# An Antibody Fv Against a BON Domain-Containing Protein, Swap by Swap

The target is the BON domain-containing protein from *Planobispora siamensis*.

Target sequence: TGKIVGTVHQGDLLKIFMRSAADLRREVVRALAGLDFATDGVTVAVEDGVITLGGRVALCSQIAPLVAAVESVDGVTGVEDAVTFTVDDLVAAPMPFL

Starting antibody, heavy and light variable domains: VH: QVQLQQSRAELARPGASVKMSCKASGYKSDLIQLQWVKQRPGQALEWIGYIVQDFDIGKNNQKFKDKATLTADKSSSTAYMQLSSLTSDDSAVYYCARRTDDDSYWGQGTTLTVSS VL: DIVLTQSPAILSVTPGDSVSLSCRASQSVSQVAHWYQQRSHESPRLLITYAFIRASGIPSRFSGNGSGTDFTLNINSVETEDFGMYFCQQGWEYPYTFGGGTKLEIK

Folding the sequences together gives this model.
Amino acid sequence: TGKIVGTVHQGDLLKIFMRSAADLRREVVRALAGLDFATDGVTVAVEDGVITLGGRVALCSQIAPLVAAVESVDGVTGVEDAVTFTVDDLVAAPMPFL
Amino acid sequence: QVQLQQSRAELARPGASVKMSCKASGYKSDLIQLQWVKQRPGQALEWIGYIVQDFDIGKNNQKFKDKATLTADKSSSTAYMQLSSLTSDDSAVYYCARRTDDDSYWGQGTTLTVSS
Amino acid sequence: DIVLTQSPAILSVTPGDSVSLSCRASQSVSQVAHWYQQRSHESPRLLITYAFIRASGIPSRFSGNGSGTDFTLNINSVETEDFGMYFCQQGWEYPYTFGGGTKLEIK
Repeated sequence: TGKIVGTVHQGDLLKIFMRSAADLRREVVRALAGLDFATDGVTVAVEDGVITLGGRVALCSQIAPLVAAVESVDGVTGVEDAVTFTVDDLVAAPMPFL
Repeated sequence: QVQLQQSRAELARPGASVKMSCKASGYKSDLIQLQWVKQRPGQALEWIGYIVQDFDIGKNNQKFKDKATLTADKSSSTAYMQLSSLTSDDSAVYYCARRTDDDSYWGQGTTLTVSS
Repeated sequence: DIVLTQSPAILSVTPGDSVSLSCRASQSVSQVAHWYQQRSHESPRLLITYAFIRASGIPSRFSGNGSGTDFTLNINSVETEDFGMYFCQQGWEYPYTFGGGTKLEIK
């Protein structure tokens, strides 16, 4: 940051504020468990505070809240969304009859 | 290939607690959710909750919040369910299960009989 | 909680008959409805997921349809191995819930 105070080494400050990848992954898993829909098909990878979400959810409309929940976890610096869906519930339903 | 092996049948008295297990093998993911399901004779299946085995993190059906405690031990690949304050209504077969997008894997069930 | 109501409670049929089992949800579950078979003394087995997708290894005589609140499991030309209990389940929201089941029995 350009400011040095006393004998504090900058590497020490990074250690204090950095979460381990395992700790961060655990908190992401906890956030997934808080959602109102099934997340058991979702995969989570962590690298340098960036979360890569993969796998599948049931509905296309569930992806946005899934990503939002993960983005809200303390220590997440970014989310890469590679999640797929089984049912595209954002597409208009076919007309009945005809 | 996924296999779920559940602990043996239990016989217990009202007011007691029991702890049953589900050992998972044949899978690679550490995010596997092991579901727990109750089946009383002649009644609908009831979802109790799940546990993410490698993280010991889960979610309970609110109906079972004070009845069932779900835990897991990563080193043994075993999930546990403890049922407390047993009554005759707790007599049932209890299953552990895992869902994938196009299949399901179920343990063989653990029968609990609660009798006075 | 979402209530699933299955009908009929019992279906008595002869092998070779075709049948339809009904599952109705108390509110929309979109297409997130699943069907399980449970033979006597066995664990449940997934038949149909997301209303119409057959699970791995399930014969084509099983099919499903529906969306919203009304779901149907069809069994074309029932075989002797098909007798047993059939449950629907919603995966739309926690807590997951199951229907009370339909018993398919030999006439």

The structures described here, and the effects read from them at the binding interface, were all computed; none was measured.

## Round 1: heavy lysine 59 to threonine

The starting antibody was the first parent; its residues are numbered sequentially along each chain. Heavy Lys59, in the second heavy CDR, hydrogen-bonded through its side chain to the backbone of target Ala33 and Leu35, where a helix gives way to a loop. The swap put a shorter, uncharged side chain there.

The swap is predicted to destabilize the complex strongly, so the parent stayed as it was. The model found no reliable placement for the new antibody, which leaves no new contacts to read. Threonine is polar, but probably too short to replace lysine's reach.

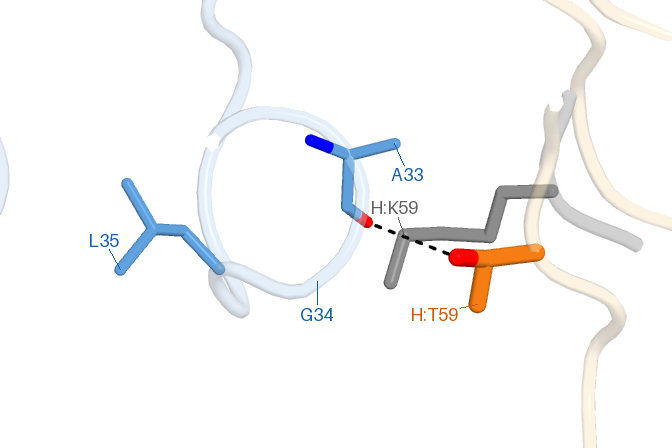
Heavy lysine 59 to threonine, with the old side chain in gray, the new one in orange, and target Ala33, Gly34 and Leu35 in blue. Dashes in these pictures mark polar contacts in a single prediction; the text follows the consensus of the predictions, so the two can differ.

## Round 2: heavy leucine 31 to phenylalanine and heavy glutamine 33 to asparagine

Both residues sit in the first heavy CDR. In the parent, Leu31 lay against target Val29, Thr43 and Val44, while Gln33 hydrogen-bonded to target Thr39 and rested on Asp40. One swap enlarged a greasy side chain; the other shortened a polar one.

The pair is much less likely to bind, by the model, and the parent was kept. Again the prediction gave no dependable pose. A bulkier ring at 31 or a shorter reach at 33 could be responsible, and this round cannot separate them.

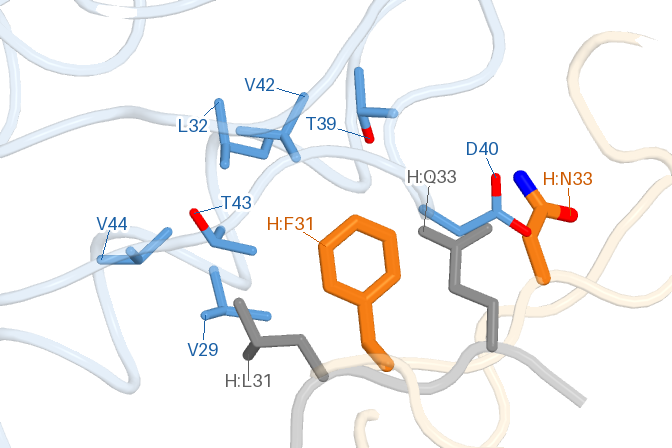
Heavy leucine 31 to phenylalanine and heavy glutamine 33 to asparagine, with target Val29, Thr39, Asp40, Thr43 and Val44 among the residues drawn.

## Round 3: heavy phenylalanine 55 to leucine and heavy aspartate 101 to histidine

Phe55, in the second heavy CDR, covered target Arg26 and Val29, and its backbone hydrogen-bonded to Arg26. Asp101, in the third heavy CDR, formed a salt bridge with target Arg56.

The calculation disfavored this pair, plainly though not as severely as the earlier swaps, and the parent stood. Leu55 still rested on Arg26 and Val29, but the backbone hydrogen bond was gone. His101 touched Arg56 without the salt bridge, and light Val32 lost its contact with target Leu59. Losing aspartate's negative charge beside an arginine may have contributed, but the two swaps came together.

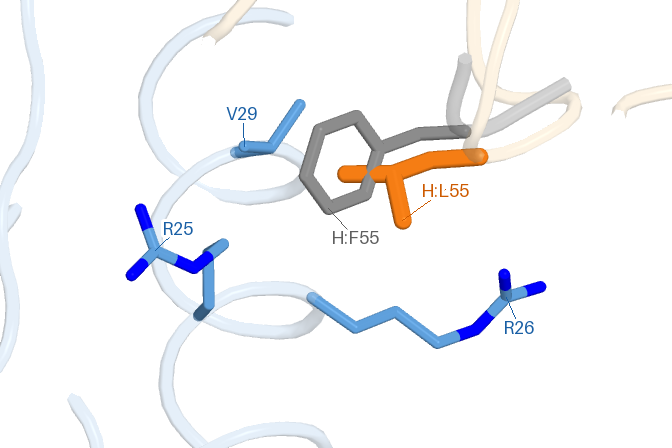
Heavy phenylalanine 55 to leucine, with target Arg25, Arg26 and Val29.

## Round 4: heavy lysine 59 to methionine and heavy arginine 99 to phenylalanine

Lys59 came up again, still hydrogen-bonded to the backbone of target Ala33 and Leu35. Methionine is also long and flexible, but has no charge. Arg99, in the third heavy CDR, only grazed target Asp40.

This variant ranks far lower, and the parent was unchanged. Met59 settled against target Gly34 with no hydrogen bond, and Phe99 made as little contact as the arginine had. Heavy Arg98 gained a salt bridge with Asp40, while heavy Asp101 no longer lay against Arg56. A likely reason is that methionine cannot supply lysine's polar contact, although the swap at 99 may share the blame.

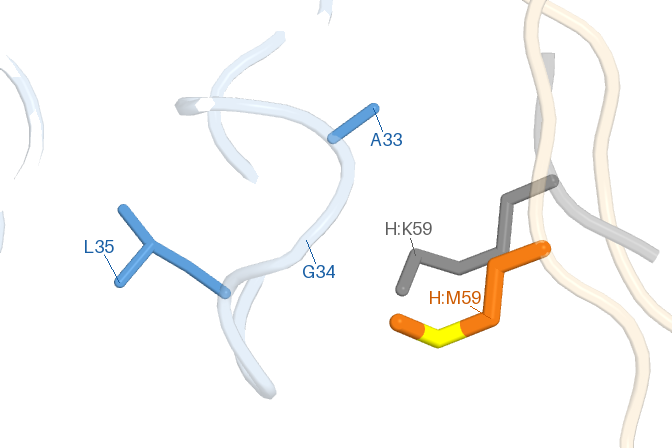
Heavy lysine 59 to methionine, with target Ala33, Gly34 and Leu35.

## Round 5: heavy phenylalanine 55 to glutamine

This single swap returned to Phe55, which covered target Arg26 and Val29. Glutamine is polar and lacks the ring.

Predicted binding is greatly reduced, and the parent remained. No trustworthy pose came back, so the new contacts are unknown. The loss of a broad greasy surface over Val29 and the arginine side chain is a reasonable inference.

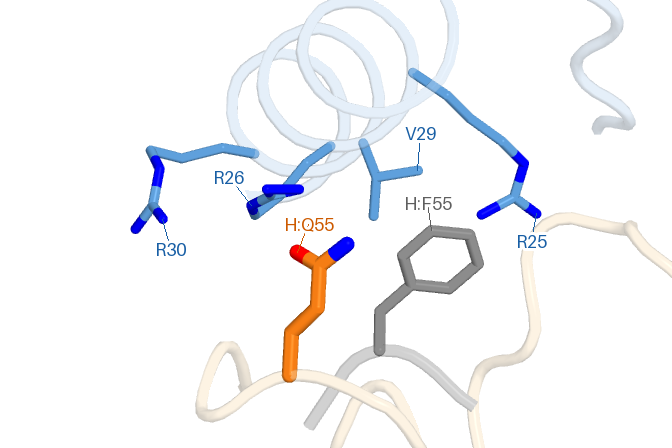
Heavy phenylalanine 55 to glutamine, with target Arg25, Arg26, Val29 and Arg30.

## Round 6: heavy isoleucine 57 to threonine and heavy aspartate 101 to arginine

Ile57, in the second heavy CDR, lay against target Arg26, Val29 and Arg30, all on one helix. Asp101 held its salt bridge with Arg56. The second swap reversed the charge there.

The complex is predicted to be strongly destabilized, so the parent carried on. The whole pose shifted. Thr57 merely brushed Ala33, while Arg101 crowded Arg56 and Val57, its backbone hydrogen-bonding to Asp40. Heavy Gln33 lost its contacts with Thr39 and Asp40, and the backbone hydrogen bond from Phe55 to Arg26 disappeared. Two positive charges side by side probably repel, but the weaker contact at 57 arrived in the same round.

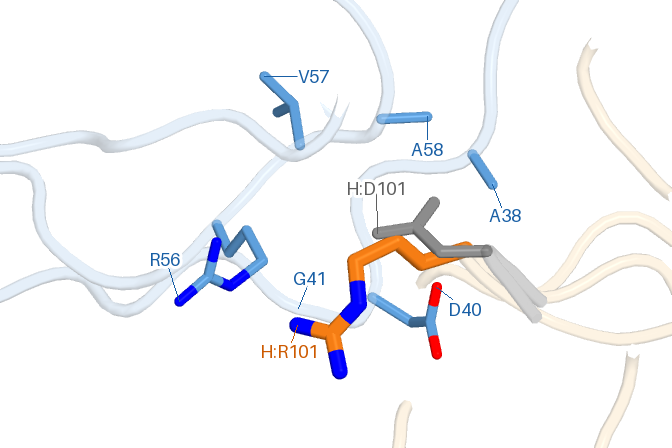
Heavy aspartate 101 to arginine, with the old binder laid onto the new pose and target Asp40, Arg56, Val57 and Ala58 among the residues drawn.

## Round 7: heavy aspartate 101 to tryptophan

Here position 101 was changed alone. Its aspartate touched target Arg56 and paired with it in a salt bridge; tryptophan offers a large aromatic surface instead.

By the model, the variant is less likely to bind, a plain drop rather than a collapse, and the parent stayed. Trp101 did lie against Arg56, but without a salt bridge. Elsewhere, heavy Gln33 lost its hydrogen bond to Thr39, heavy Lys59 lost the one to the backbone of Ala33, and light Tyr94 left Phe37; light Ile53 gained a contact with Thr86. Surface contact alone probably did not make up for the missing negative charge.

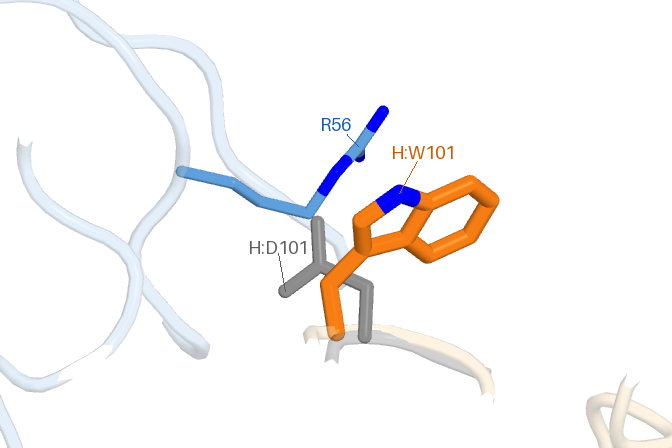
Heavy aspartate 101 to tryptophan, with target Arg56.

## Round 8: heavy glutamine 35 to tyrosine and heavy isoleucine 57 to aspartate

Gln35, in the first heavy CDR, made no lasting contact with the target. Ile57 still covered Arg26, Val29 and Arg30. Aspartate would bring a negative charge near two arginines, but give up the greasy surface facing the valine.

The calculation strongly disfavored the pair, leaving the parent in place. No reliable pose emerged. Losing the greasy contact with Val29 may have outweighed any attraction to the arginines, though the larger residue at 35 could equally have caused trouble.

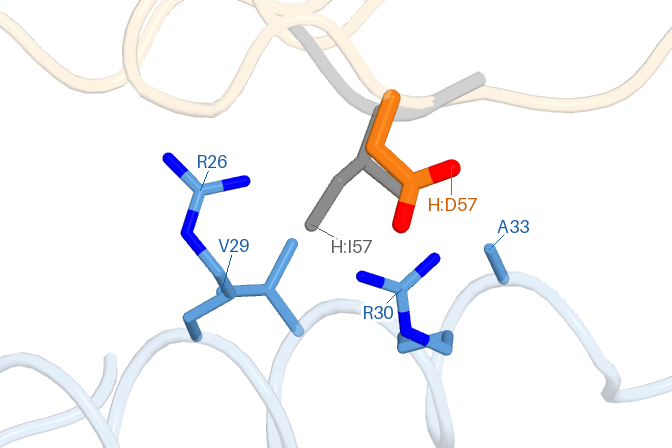
Heavy isoleucine 57 to aspartate, laid onto the earlier design's pose, with target Arg26, Val29, Arg30 and Ala33.

## Round 9: light isoleucine 53 to arginine and light tyrosine 94 to glutamine

Light Ile53, in the second light CDR, hardly reached target Thr86. Light Tyr94, in the third, lay against target Asp36 and Phe37 and shared a backbone-to-backbone hydrogen bond with Asp36.

The pair is predicted to stabilize the complex, and both swaps entered the new parent. Arg53 now rested on Thr86. Gln94 kept the backbone hydrogen bond and the contact with Asp36 but released Phe37. Light Tyr96 gained a hydrogen bond to the backbone of Ala38, while heavy Asp101 kept only its salt bridge with Arg56. Arginine's longer reach may have helped, but the swaps were not tested apart.

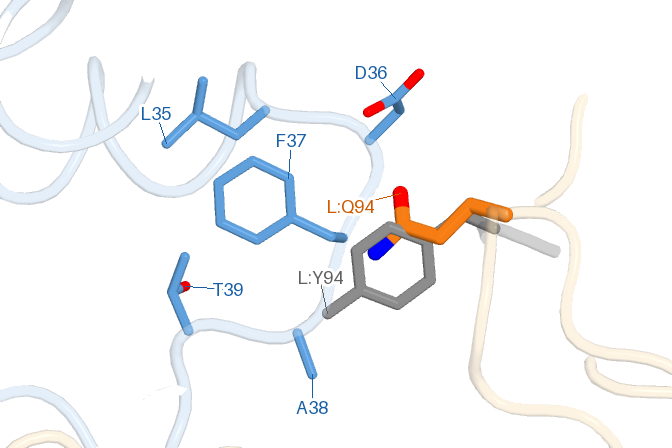
Light tyrosine 94 to glutamine, with target Leu35, Asp36, Phe37, Ala38 and Thr39.

## Round 10: light arginine 53 to methionine and light glutamine 94 to lysine

The same two positions changed again. In the new parent, Arg53 rested on Thr86, and Gln94 held Asp36 through its backbone.

This variant ranks far lower, so Arg53 and Gln94 were retained. Met53 still met Thr86, but Lys94 turned to the backbone of Ala33, and the backbone hydrogen bond with Asp36 was lost. Heavy Tyr50 also gained a hydrogen bond to the backbone of Ala33, while heavy Leu31 left Val44 and both Val52 and Ile57 left Val29. The new polar contacts probably did not repay those losses; which swap caused them is unclear.

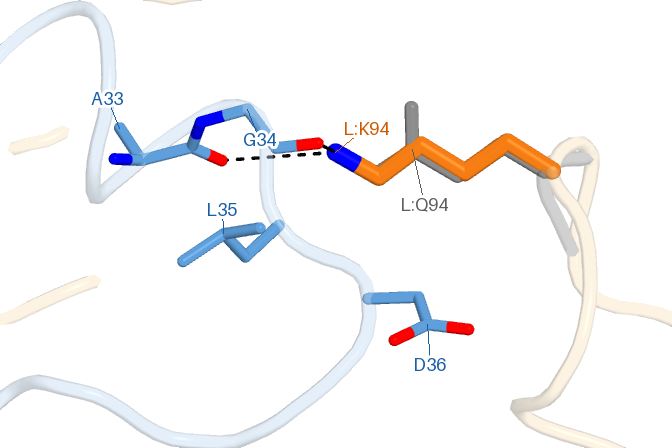
Light glutamine 94 to lysine, with the old binder laid onto the new pose and target Ala33, Gly34, Leu35 and Asp36.

## Round 11: heavy aspartate 101 to leucine and light serine 30 to alanine

Asp101 was in its salt bridge with Arg56. Light Ser30, in the first light CDR, only skimmed target Leu59 and Val87.

Predicted binding is greatly reduced, and the parent was kept. Leu101 spread over Arg56, Val57 and Ala58, while Ala30 lost touch with the target. Heavy Asp102 took over a salt bridge with Arg56, so a missing charge pair cannot be the whole story. Heavy Val52 and Ile57 also left Val29, and the contacts do not settle which swap mattered.

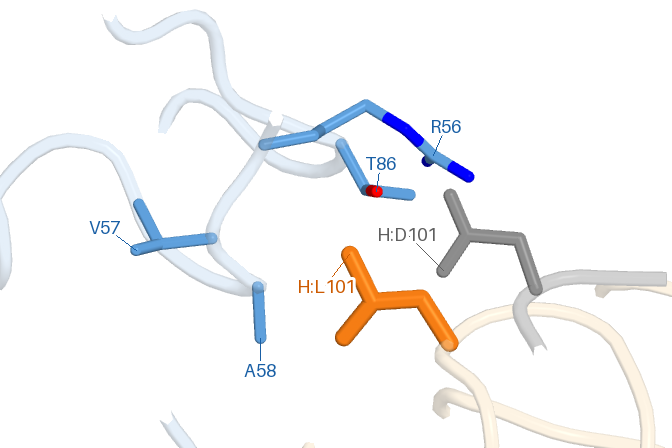
Heavy aspartate 101 to leucine, with target Arg56, Val57, Ala58 and Thr86.

## Round 12: heavy glutamine 33 to alanine

Gln33 was now changed alone. It hydrogen-bonded to target Thr39 and rested on Asp40; alanine removes nearly all of that side chain.

The swap is predicted to destabilize the complex severely, and the parent kept its glutamine. The antibody could not be placed with any confidence. Alanine has neither the length nor the polar group to replace the contact with Thr39, which is the likeliest reason.

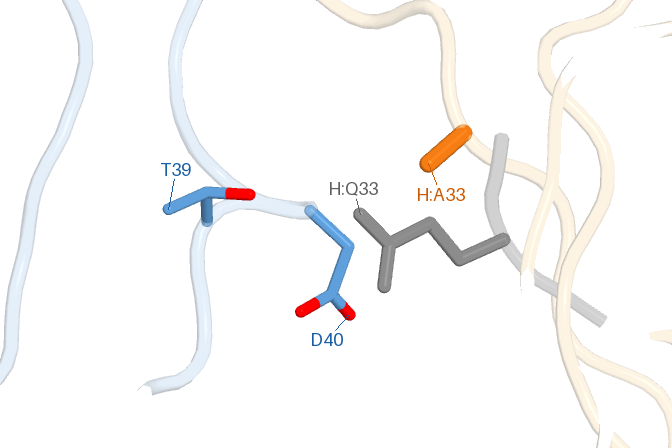
Heavy glutamine 33 to alanine, with target Thr39 and Asp40.

## Round 13: heavy threonine 100 to valine and light phenylalanine 52 to asparagine

Neither old residue made a lasting contact with the target. Thr100 is in the third heavy CDR, next to Asp101; Phe52 is in the second light CDR, next to Arg53.

The calculation favored this pair, and both swaps joined the parent. The new side chains did not touch the target either. What changed was nearby: the salt bridge to Arg56 passed from heavy Asp101 to Asp102, and light Arg53 came close to Arg56 despite their matching charges. The contacts do not explain the gain; a subtle change in the loops is possible.

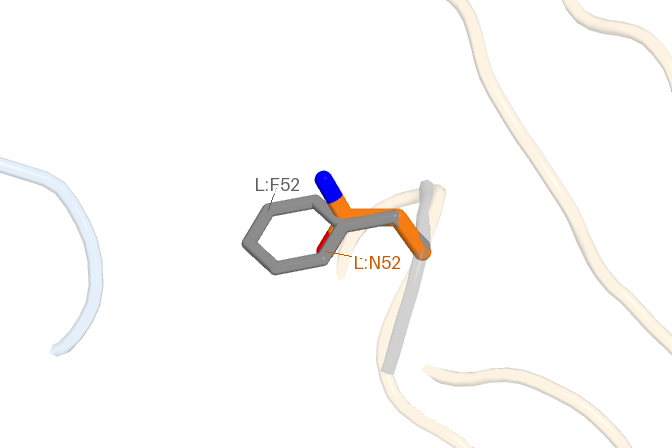
Light phenylalanine 52 to asparagine, with no target residue close enough to be drawn.

## Round 14: light glutamate 93 to lysine

Light Glu93, in the third light CDR, sat at the edge of target Asp36 with little contact. This swap reversed its charge.

The variant is more likely to bind, by the model, and Lys93 joined the parent. It rested on Asp36, although no salt bridge was seen. Heavy Lys59 gave up a salt bridge with Asp36, and heavy Ile57 left Arg26. Replacing a negative charge beside an aspartate with a positive one probably eased repulsion.

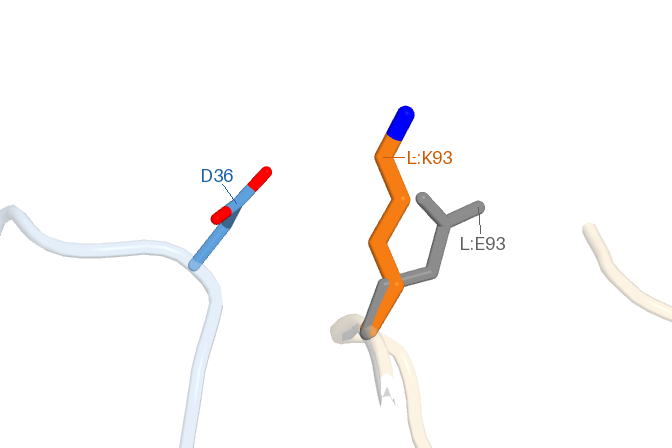
Light glutamate 93 to lysine, with target Asp36.

## Round 15: light tyrosine 96 to phenylalanine

Light Tyr96, also in the third light CDR, lay against target Ala38 and hydrogen-bonded to its backbone. Phenylalanine keeps the ring but drops the hydroxyl.

Predicted binding is essentially unchanged, and the parent kept its tyrosine. Phe96 still covered Ala38 without the hydrogen bond. The shared aromatic surface is probably what counts most here.

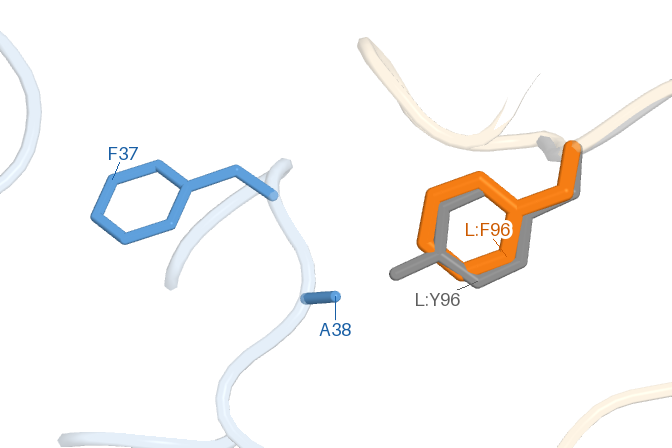
Light tyrosine 96 to phenylalanine, with target Phe37 and Ala38.

## Round 16: heavy leucine 31 to asparagine and heavy isoleucine 57 to tyrosine

Leu31 lay against Val29, Thr43 and Val44, and Ile57 against Val29 and Arg30. One swap introduced a polar side chain, the other a larger aromatic one.

The pair ranks far lower, and the parent was untouched. Once more no dependable pose appeared. Asparagine is poorly suited to a greasy patch, which may be part of the reason, but tyrosine's extra bulk cannot be ruled out.

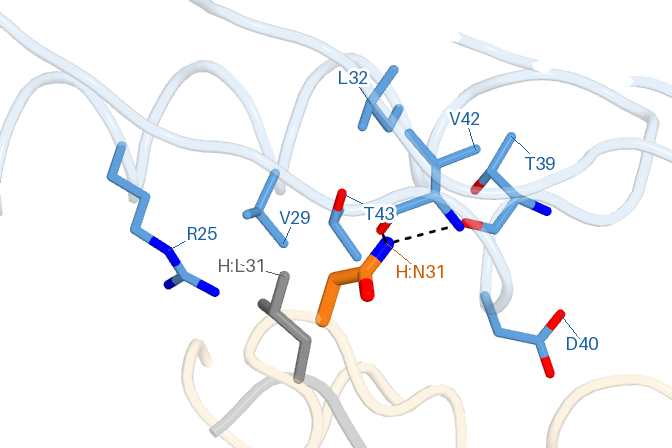
Heavy leucine 31 to asparagine, with target Val29, Asp40, Val42 and Thr43 among the residues drawn.

## Round 17: heavy lysine 59 to isoleucine and light glutamine 31 to methionine

Lys59 still hydrogen-bonded to the backbone of Ala33 and Leu35. Light Gln31, in the first light CDR, lay against target Val87.

The complex is predicted to be strongly destabilized, so both original residues stayed. Ile59 touched Ala33 but made no hydrogen bond, and Met31 barely met Leu59. Heavy Leu31 moved from Thr43 and Val44 towards Asp40 and Val42, heavy Val52 left Val29, and heavy Tyr50 gained a hydrogen bond to the backbone of Ala33. Isoleucine's inability to hydrogen-bond through its side chain is a likely factor, with the light swap as a possible partner.

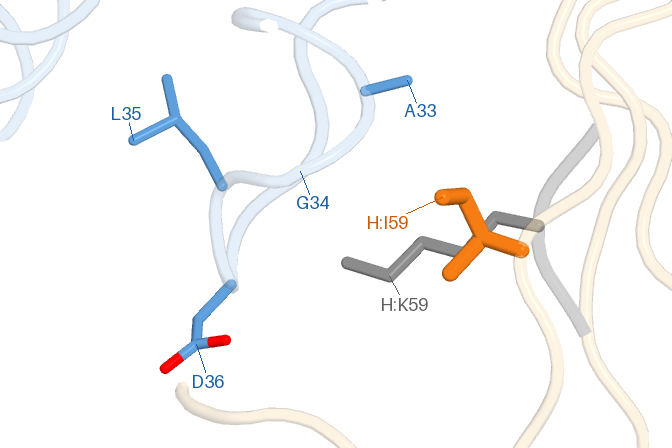
Heavy lysine 59 to isoleucine, with target Ala33, Gly34, Leu35 and Asp36.

## Round 18: heavy phenylalanine 55 to tryptophan and light tryptophan 92 to alanine

Phe55 covered Arg25, Arg26 and Val29, with its backbone hydrogen-bonded to Arg26. Light Trp92, in the third light CDR, had only glancing contact with Asp36, Phe37, Leu59 and Gln62.

The calculation saw no real difference, and the parent stayed. Trp55 kept the two arginines and the backbone hydrogen bond but left Val29; the backbone of Ala92 hydrogen-bonded to Gln62. Heavy Asp101 lost a backbone hydrogen bond to Arg56, and light Arg53 left Thr86. One aromatic residue probably stands in well for another at 55, though opposing effects could have cancelled.

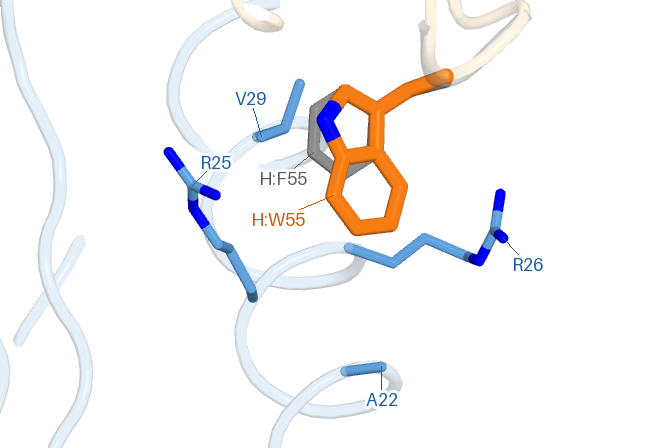
Heavy phenylalanine 55 to tryptophan, with target Ala22, Arg25, Arg26 and Val29.

## The final design

The best design overall is the parent from round 14. It carries heavy Val100 and light Asn52, Arg53, Lys93 and Gln94, and the model ranks it far above the starting antibody.

Final antibody, heavy and light variable domains: VH: QVQLQQSRAELARPGASVKMSCKASGYKSDLIQLQWVKQRPGQALEWIGYIVQDFDIGKNNQKFKDKATLTADKSSSTAYMQLSSLTSDDSAVYYCARRVDDDSYWGQGTTLTVSS VL: DIVLTQSPAILSVTPGDSVSLSCRASQSVSQVAHWYQQRSHESPRLLITYANRRASGIPSRFSGNGSGTDFTLNINSVETEDFGMYFCQQGWKQPYTFGGGTKLEIK

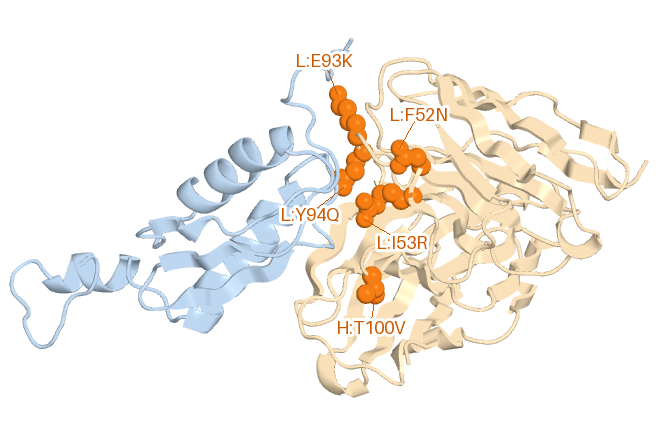
The whole final complex, with the target in pale blue, the binder in pale orange, and the side chains that differ from the start as orange spheres.

## What this target wants from a binder

The predictions favor a long, polar side chain at heavy 59, able to hydrogen-bond to the backbone of target Ala33 and Leu35. Lysine did this; threonine failed alone, and methionine and isoleucine failed in company. Heavy 33 favors glutamine beside Thr39 and Asp40: alanine alone was strongly disfavored, as was asparagine in a pair.

Heavy 55 favors an aromatic side chain over Arg26. Glutamine alone fared very badly, leucine fell in a pair, and tryptophan held level in another. Heavy Leu31 and Ile57 supply greasy contact around Val29, and every replacement tried was strongly disfavored, but always alongside another swap, so that lesson is less certain.

Charge matters at two places. Near target Arg56, a negative charge from the third heavy CDR looks useful: tryptophan at 101 was disfavored alone, and histidine, arginine and leucine in pairs. In the final model, Asp102 carries that salt bridge. Near target Asp36, light Lys93 is favored over glutamate, the clearest single gain.

On the light chain, Arg53 and Gln94 are favored together, while Tyr96 can apparently lose its hydroxyl without penalty. Heavy Val100 and light Asn52 help as a pair for reasons the contacts do not show. Some contacts, such as heavy Asp30 with Arg25, were never tested.

What to avoid, then, is a short or greasy residue at heavy 59, a loss of glutamine at heavy 33, a non-aromatic residue at heavy 55, and a negative charge beside Asp36.